# Mutational analysis of a minibinder against RNA polymerase subunit sigma-24

The target is RNA polymerase subunit sigma-24 from Actinomycetes.

Target sequence: MSEAEFTDFVTHRSPALLRTAYLLCAGDHAAAEDLLQEVLERVYPRWRRIRRQPEPYVRAALTNAATNRWRRRGRRPAESPLEWEGAPPQVAGPEQRVLDRDQVVQALGTLPPRMRAVLVLRYFDDLSEADTAAALRCGVGTVKSQASRGLARLRELMTTNDTTASRST

Starting binder sequence: DAFAKAAEIMREYGYEGEPSEEEMIAFLKEDEFKSFDDFRKFFVYQLNPGGDDDDEEEFQALLDEFNSPSMRELYELYKAN

All structures and binding outcomes here are computed predictions, not measurements.

(1) Glu12→Asp + Tyr13→Leu + Leu47→Asp is predicted to destabilize the complex greatly relative to the starting binder, which remains the template, meaning the best design so far. In the template's first helix, Glu12 forms salt bridges with target Arg71 and Arg114, while Tyr13 rests against target Arg114, Thr142 and Gln146. The backbone of binder Leu47 hydrogen-bonds to Arg71. Shorter side chains may fall short of their partners, but the candidate has no reliable pose to confirm this.

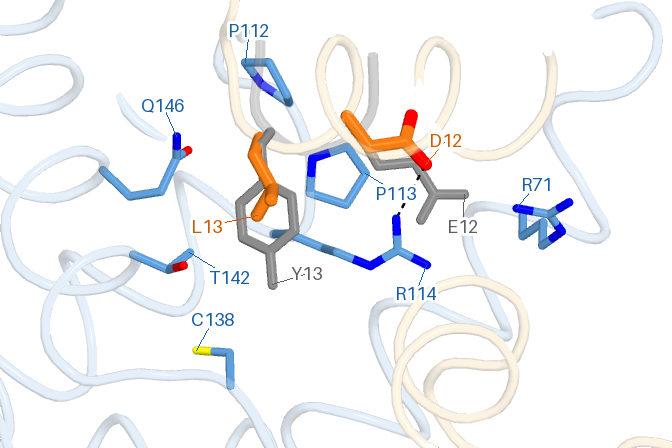
Tyr13→Leu and Glu12→Asp near target Arg71, Arg114 and Gln146, with old side chains gray, new ones orange and target residues blue. Each close-up shows one of several predicted models, with close polar atoms joined by dashes; some don't hold up in repeat predictions, and the text doesn't count them.

(2) Tyr13→Phe + Pro49→Asp + Met71→Phe also brings a large predicted destabilization. Position 13 keeps its ring but loses its hydroxyl, and a binder loop gives up the rigid proline lying against target Asn64, Thr67, Asn68 and Arg71. Binder Met71 has no persistent target contact. The candidate cannot be placed confidently, so the cause is unresolved.

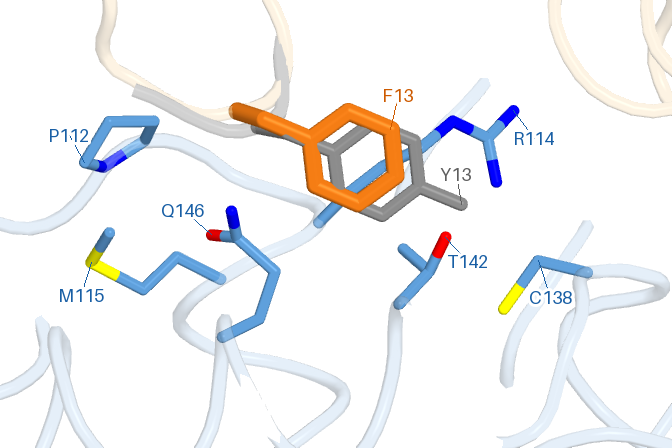
Tyr13→Phe beside target Arg114, Thr142 and Gln146.

(3) Lys5→Gln + Glu12→Met + Asp52→Glu is predicted to stabilize the complex and becomes the template. Position 12 loses its salt bridges but keeps its backbone hydrogen bond with target Arg114, and the methionine settles against target Thr67, Trp70 and Arg71. Binder Glu8 now pairs with Arg71. Position 5 stays off the interface, position 52 loses its salt bridge to target Arg46, and binder Gln46 and Pro49 shed some contacts. A flexible nonpolar chain plausibly suits the tryptophan ring and arginine stem, although its contribution is not isolated.

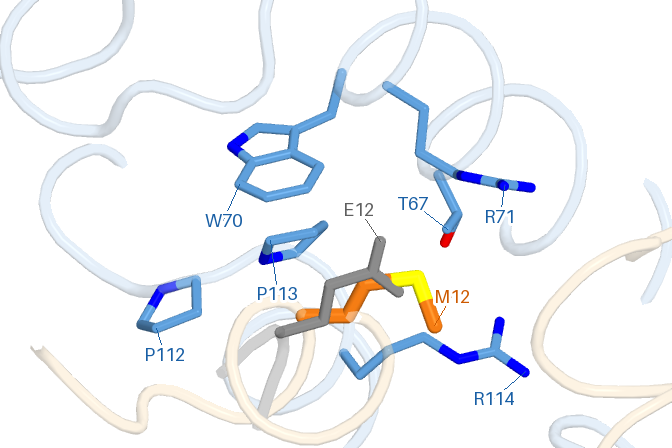
Glu12→Met among target Thr67, Trp70, Arg71 and Arg114.

(4) For Met12→Asp + Tyr13→Asn + Asp53→Gln, the prediction is a far less stable complex. Small polar residues replace two bulky packing side chains, and position 53 loses the charge that pairs with target Arg137. No dependable pose emerges, perhaps because the first helix has too little surface left to bury.

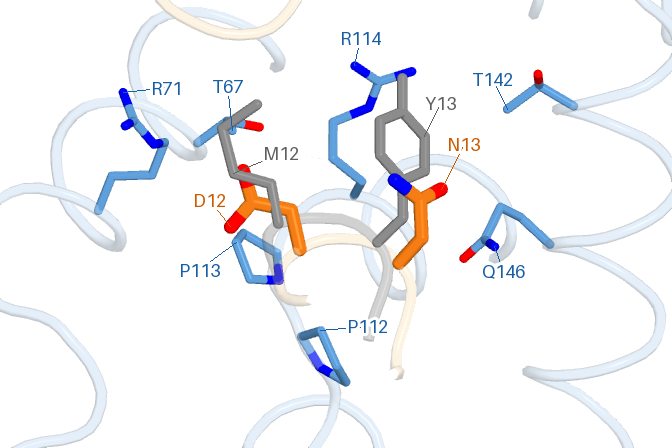
Tyr13→Asn and Met12→Asp near target Arg71, Arg114 and Gln146.

(5) Met12→Glu + Tyr13→Phe + Tyr45→Arg is predicted to destabilize the complex severely. Binder Tyr45 lies against target Arg137, where another arginine could be repelled, and the Tyr13 hydroxyl is again missing. The candidate's placement is uncertain, which glutamate at 12 is unlikely to explain alone, since the starting binder accommodates it.

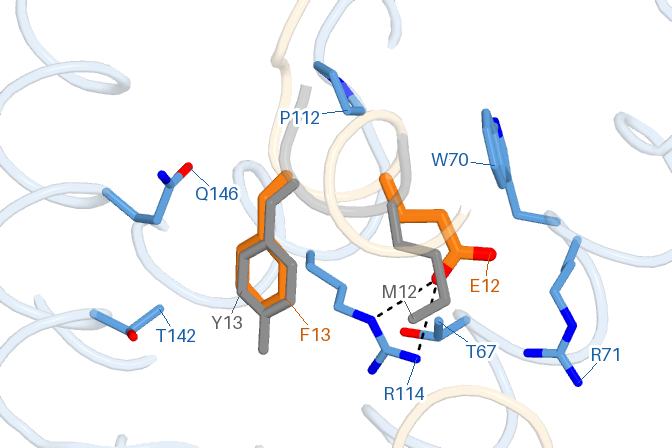
Met12→Glu and Tyr13→Phe with target Trp70, Arg114 and Thr142.

(6) A large loss of stability is predicted for Arg11→Tyr + Glu30→Arg + Tyr45→Leu. Binder Arg11 only grazes target Trp70 and Pro112, whereas Glu30, in the second helix, hydrogen-bonds to target Ser145. Reversing that charge near target Arg149 may be costly, as may removing the ring beside Arg137, but no trustworthy pose shows the new contacts.

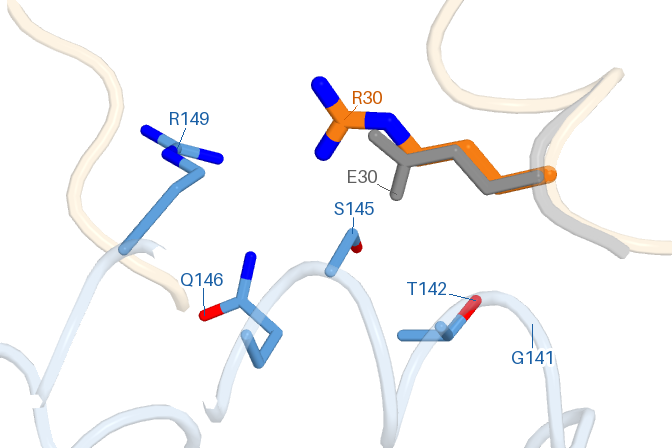
Glu30→Arg, overlaid on the template's pose, near target Ser145 and Arg149.

(7) Glu8→Tyr + Glu30→Leu + Pro49→Tyr strongly destabilizes the modelled complex. The new residues cannot reproduce the salt bridge to target Arg71 or the side-chain hydrogen bond to target Ser145, and a bulky ring replaces the proline beside target Asn64. Any of these could explain why the binder finds no convincing position.

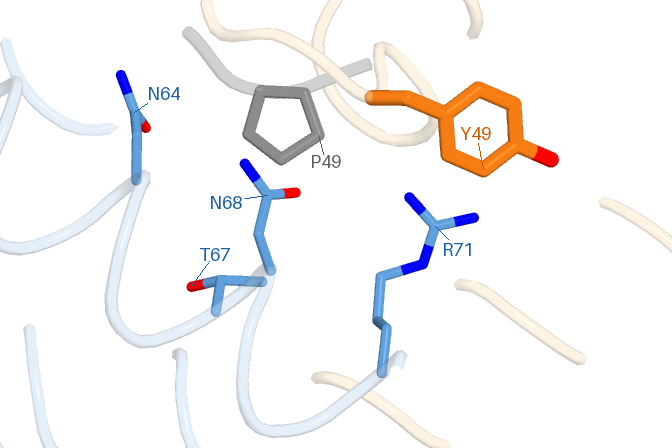
Pro49→Tyr, overlaid on the template's pose, near target Asn64, Thr67 and Asn68.

(8) Met12→Glu + Tyr45→Asn is predicted to destabilize the complex. Glu12 regains its salt bridges with target Arg71 and Arg114, but no longer lies against Thr67 and Trp70 as methionine does, and binder Glu8 loses its pairing with Arg71. Asn45, like tyrosine, contacts target Arg137. Position 12 therefore seems the likelier cause, possibly because two glutamates compete for one arginine.

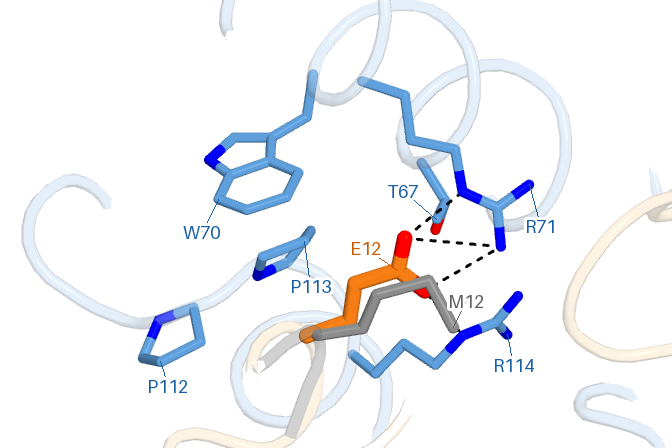
Met12→Glu beside target Trp70, Arg71 and Arg114.

(9) With Tyr13→Ser + Glu30→Thr, predicted stability falls sharply. Ser13 touches and hydrogen-bonds to target Gln146 but lacks the ring's contacts with Arg114 and Thr142. Thr30 loses the hydrogen bond to target Ser145 and merely brushes that helix. Both replacements appear too short for their sites.

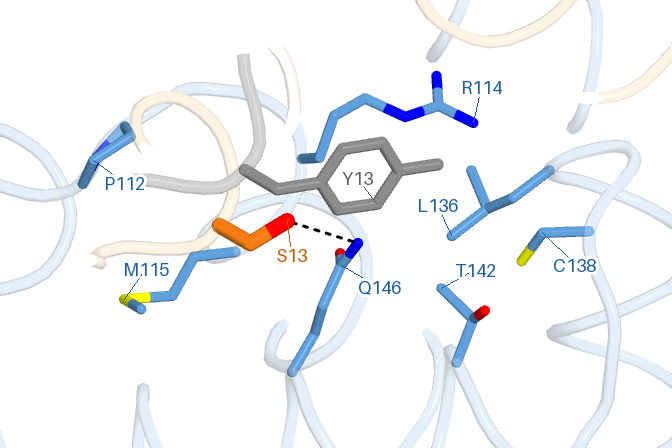
Tyr13→Ser among target Arg114, Thr142 and Gln146.

(10) Glu8→Asp + Glu30→Asp + Asn48→Thr is predicted to destabilize the complex greatly. Both acids keep their charge but have less reach toward target Arg71 and Ser145, respectively. Binder Asn48 hardly meets Arg71, though a branched threonine might distort its loop. Without a reliable pose, these explanations remain tentative.

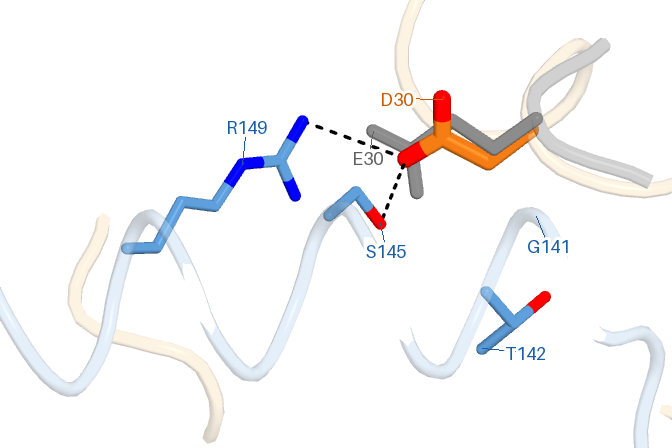
Glu30→Asp near target Thr142, Ser145 and Arg149.

(11) Met12→Glu + Glu30→Asp yields a less stable predicted complex. Asp30 still hydrogen-bonds to target Ser145, and Glu12 recovers its salt bridges while retaining contact with target Trp70. However, methionine's contact with target Thr67 disappears, as does the bond from the binder's Tyr13 backbone to target Gln146. Added charge pairs apparently do not guarantee improvement.

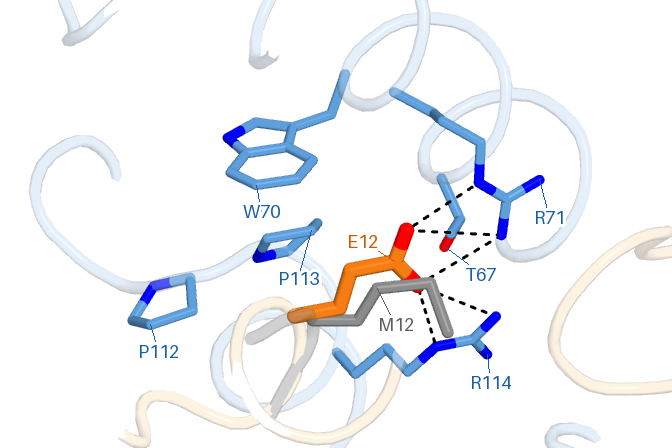
Met12→Glu with target Thr67, Trp70, Pro113 and Arg114.

(12) Severe destabilization is predicted for Arg11→Gln + Phe42→Ser + Glu52→Ala. Binder Arg11 and Glu52 make only glancing contacts, whereas Phe42, in the third helix, sits against target Cys138. Losing that ring may harm the interface or the binder's own fold, but the candidate's pose is too uncertain to tell.

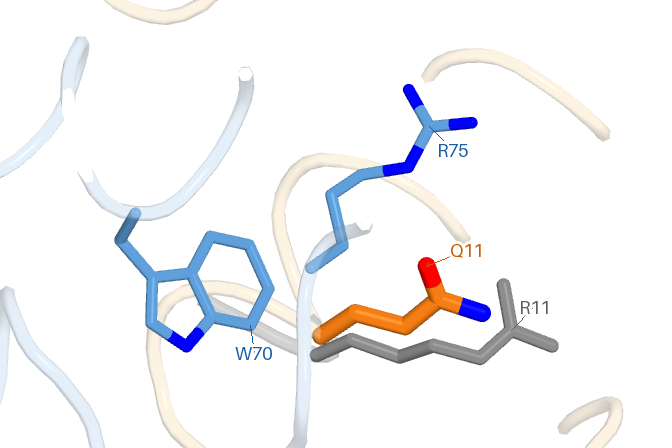
Arg11→Gln beside target Trp70 and Arg75.

(13) Glu8→Ala + Met12→Gly leaves the modelled complex far less stable. Ala8 cannot pair with target Arg71, and Gly12 keeps the backbone hydrogen bond with target Arg114 while losing the packing against Thr67, Trp70 and Arg71. That bond thus seems insufficient without the side chains, and glycine may also loosen the helix.

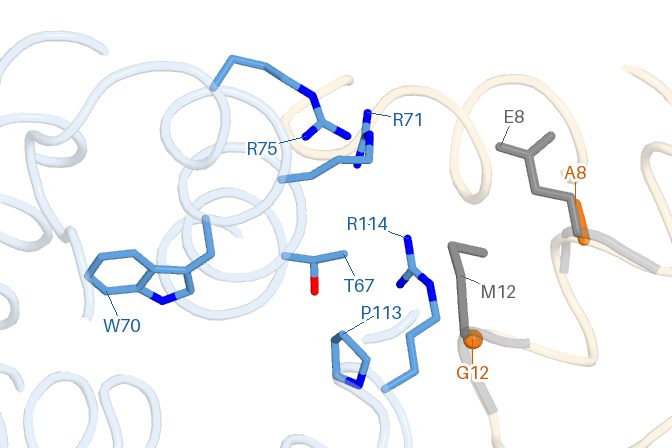
Met12→Gly and Glu8→Ala near target Thr67, Trp70 and Arg71.

(14) Asp31→Gln + Leu62→Lys is predicted to stabilize the complex, and both mutations enter the template. Like aspartate, Gln31 hydrogen-bonds to target Thr142 and the Gly139 backbone, although it loses the bond to the Thr142 backbone and the packing against Gly139. Neighbouring binder Glu30 gains contact with target Gly141 and a hydrogen bond to Thr142, and binder Pro49 regains target Thr67. Position 62 has no lasting target contact before or after. The longer, neutral amide may let Glu30 seat better, though an indirect effect of Lys62 is possible.

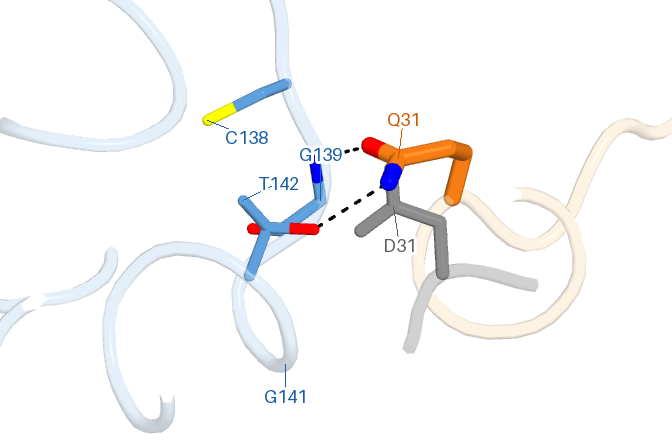
Asp31→Gln beside target Gly139, Gly141 and Thr142.

(15) Glu21→Leu + Phe66→Tyr leaves predicted stability essentially unchanged and is not retained. Neither position consistently touches the target with either side chain. A hydrogen bond from the binder's Pro49 backbone to target Asn68 is lost, as is the salt bridge that Glu52 makes with target Arg137 in the current template, suggesting that neither is critical.

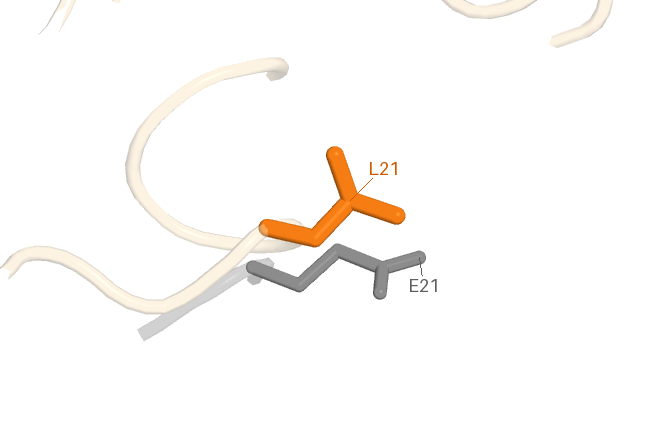
Glu21→Leu, with no target residue close enough to be drawn.

(16) Ser20→Thr + Asp54→Leu is predicted neither to stabilize nor to destabilize the complex appreciably, so the template stands. Position 20 stays off the interface, and position 54 loses only faint contacts with target Arg42 and Arg46. Binder Glu52 shifts from target Arg137 toward Tyr57, Ala61 and Asn64, implying that its loop has several comparable arrangements.

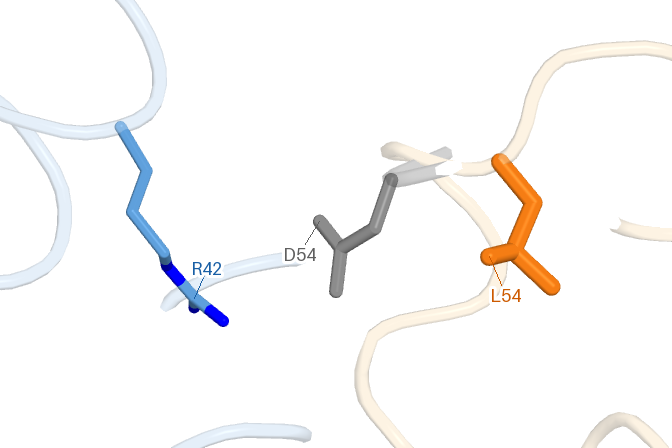
Asp54→Leu near target Arg42.

(17) For Tyr45→Asn + Glu52→Asp, predicted stability is about the same, and the template is kept. Asn45 preserves the contact with target Arg137, and Asp52 preserves the salt bridge to it. This tolerance supports the inference that Met12→Glu drives the loss in candidate 8, although the templates differ.

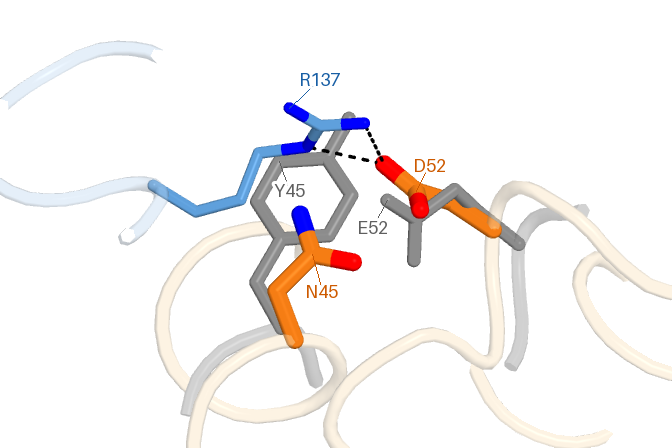
Glu52→Asp and Tyr45→Asn beside target Arg137.

The best design is candidate 14, which carries Lys5→Gln + Glu12→Met + Asp31→Gln + Asp52→Glu + Leu62→Lys relative to the starting binder. Its interface is modelled confidently, and its complex is predicted to be far more stable than the original.

Final binder sequence: DAFAQAAEIMRMYGYEGEPSEEEMIAFLKEQEFKSFDDFRKFFVYQLNPGGEDDDEEEFQAKLDEFNSPSMRELYELYKAN

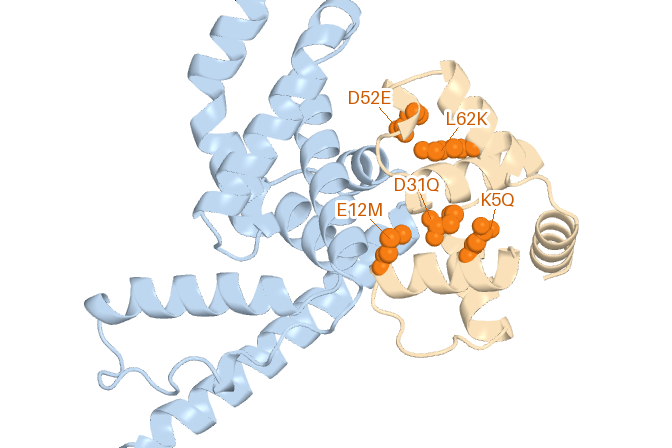
The final complex, with the target pale blue, the binder pale orange and side chains that differ from the start as orange spheres.

Against this target, the predictions favor a first helix with glutamate at 8 to pair with target Arg71, a flexible nonpolar methionine at 12 to lie along that arginine, and tyrosine at 13 against target Arg114, Thr142 and Gln146. In the second helix they favor long polar side chains, Glu30 and Gln31, bonding to the target's Gly139–Ser145 stretch. Binder Phe42 against target Cys138 and Pro49 against the target's Asn64–Asn68 stretch supply further packing. Binder Tyr15 bonds to target Arg149, and Gln46 to target Arg114 and the Leu136–Arg137 backbone, though neither is tested by mutation.

Binder positions 20, 21, 45, 52, 54 and 66 tolerate at least some substitution. The predictions disfavor combinations that replace Tyr13, even with phenylalanine, put an acid or glycine at 12, shorten or remove the acids at 8 and 30, or discard Phe42 or Pro49. Because every candidate carries several mutations, these preferences for individual positions remain inferences.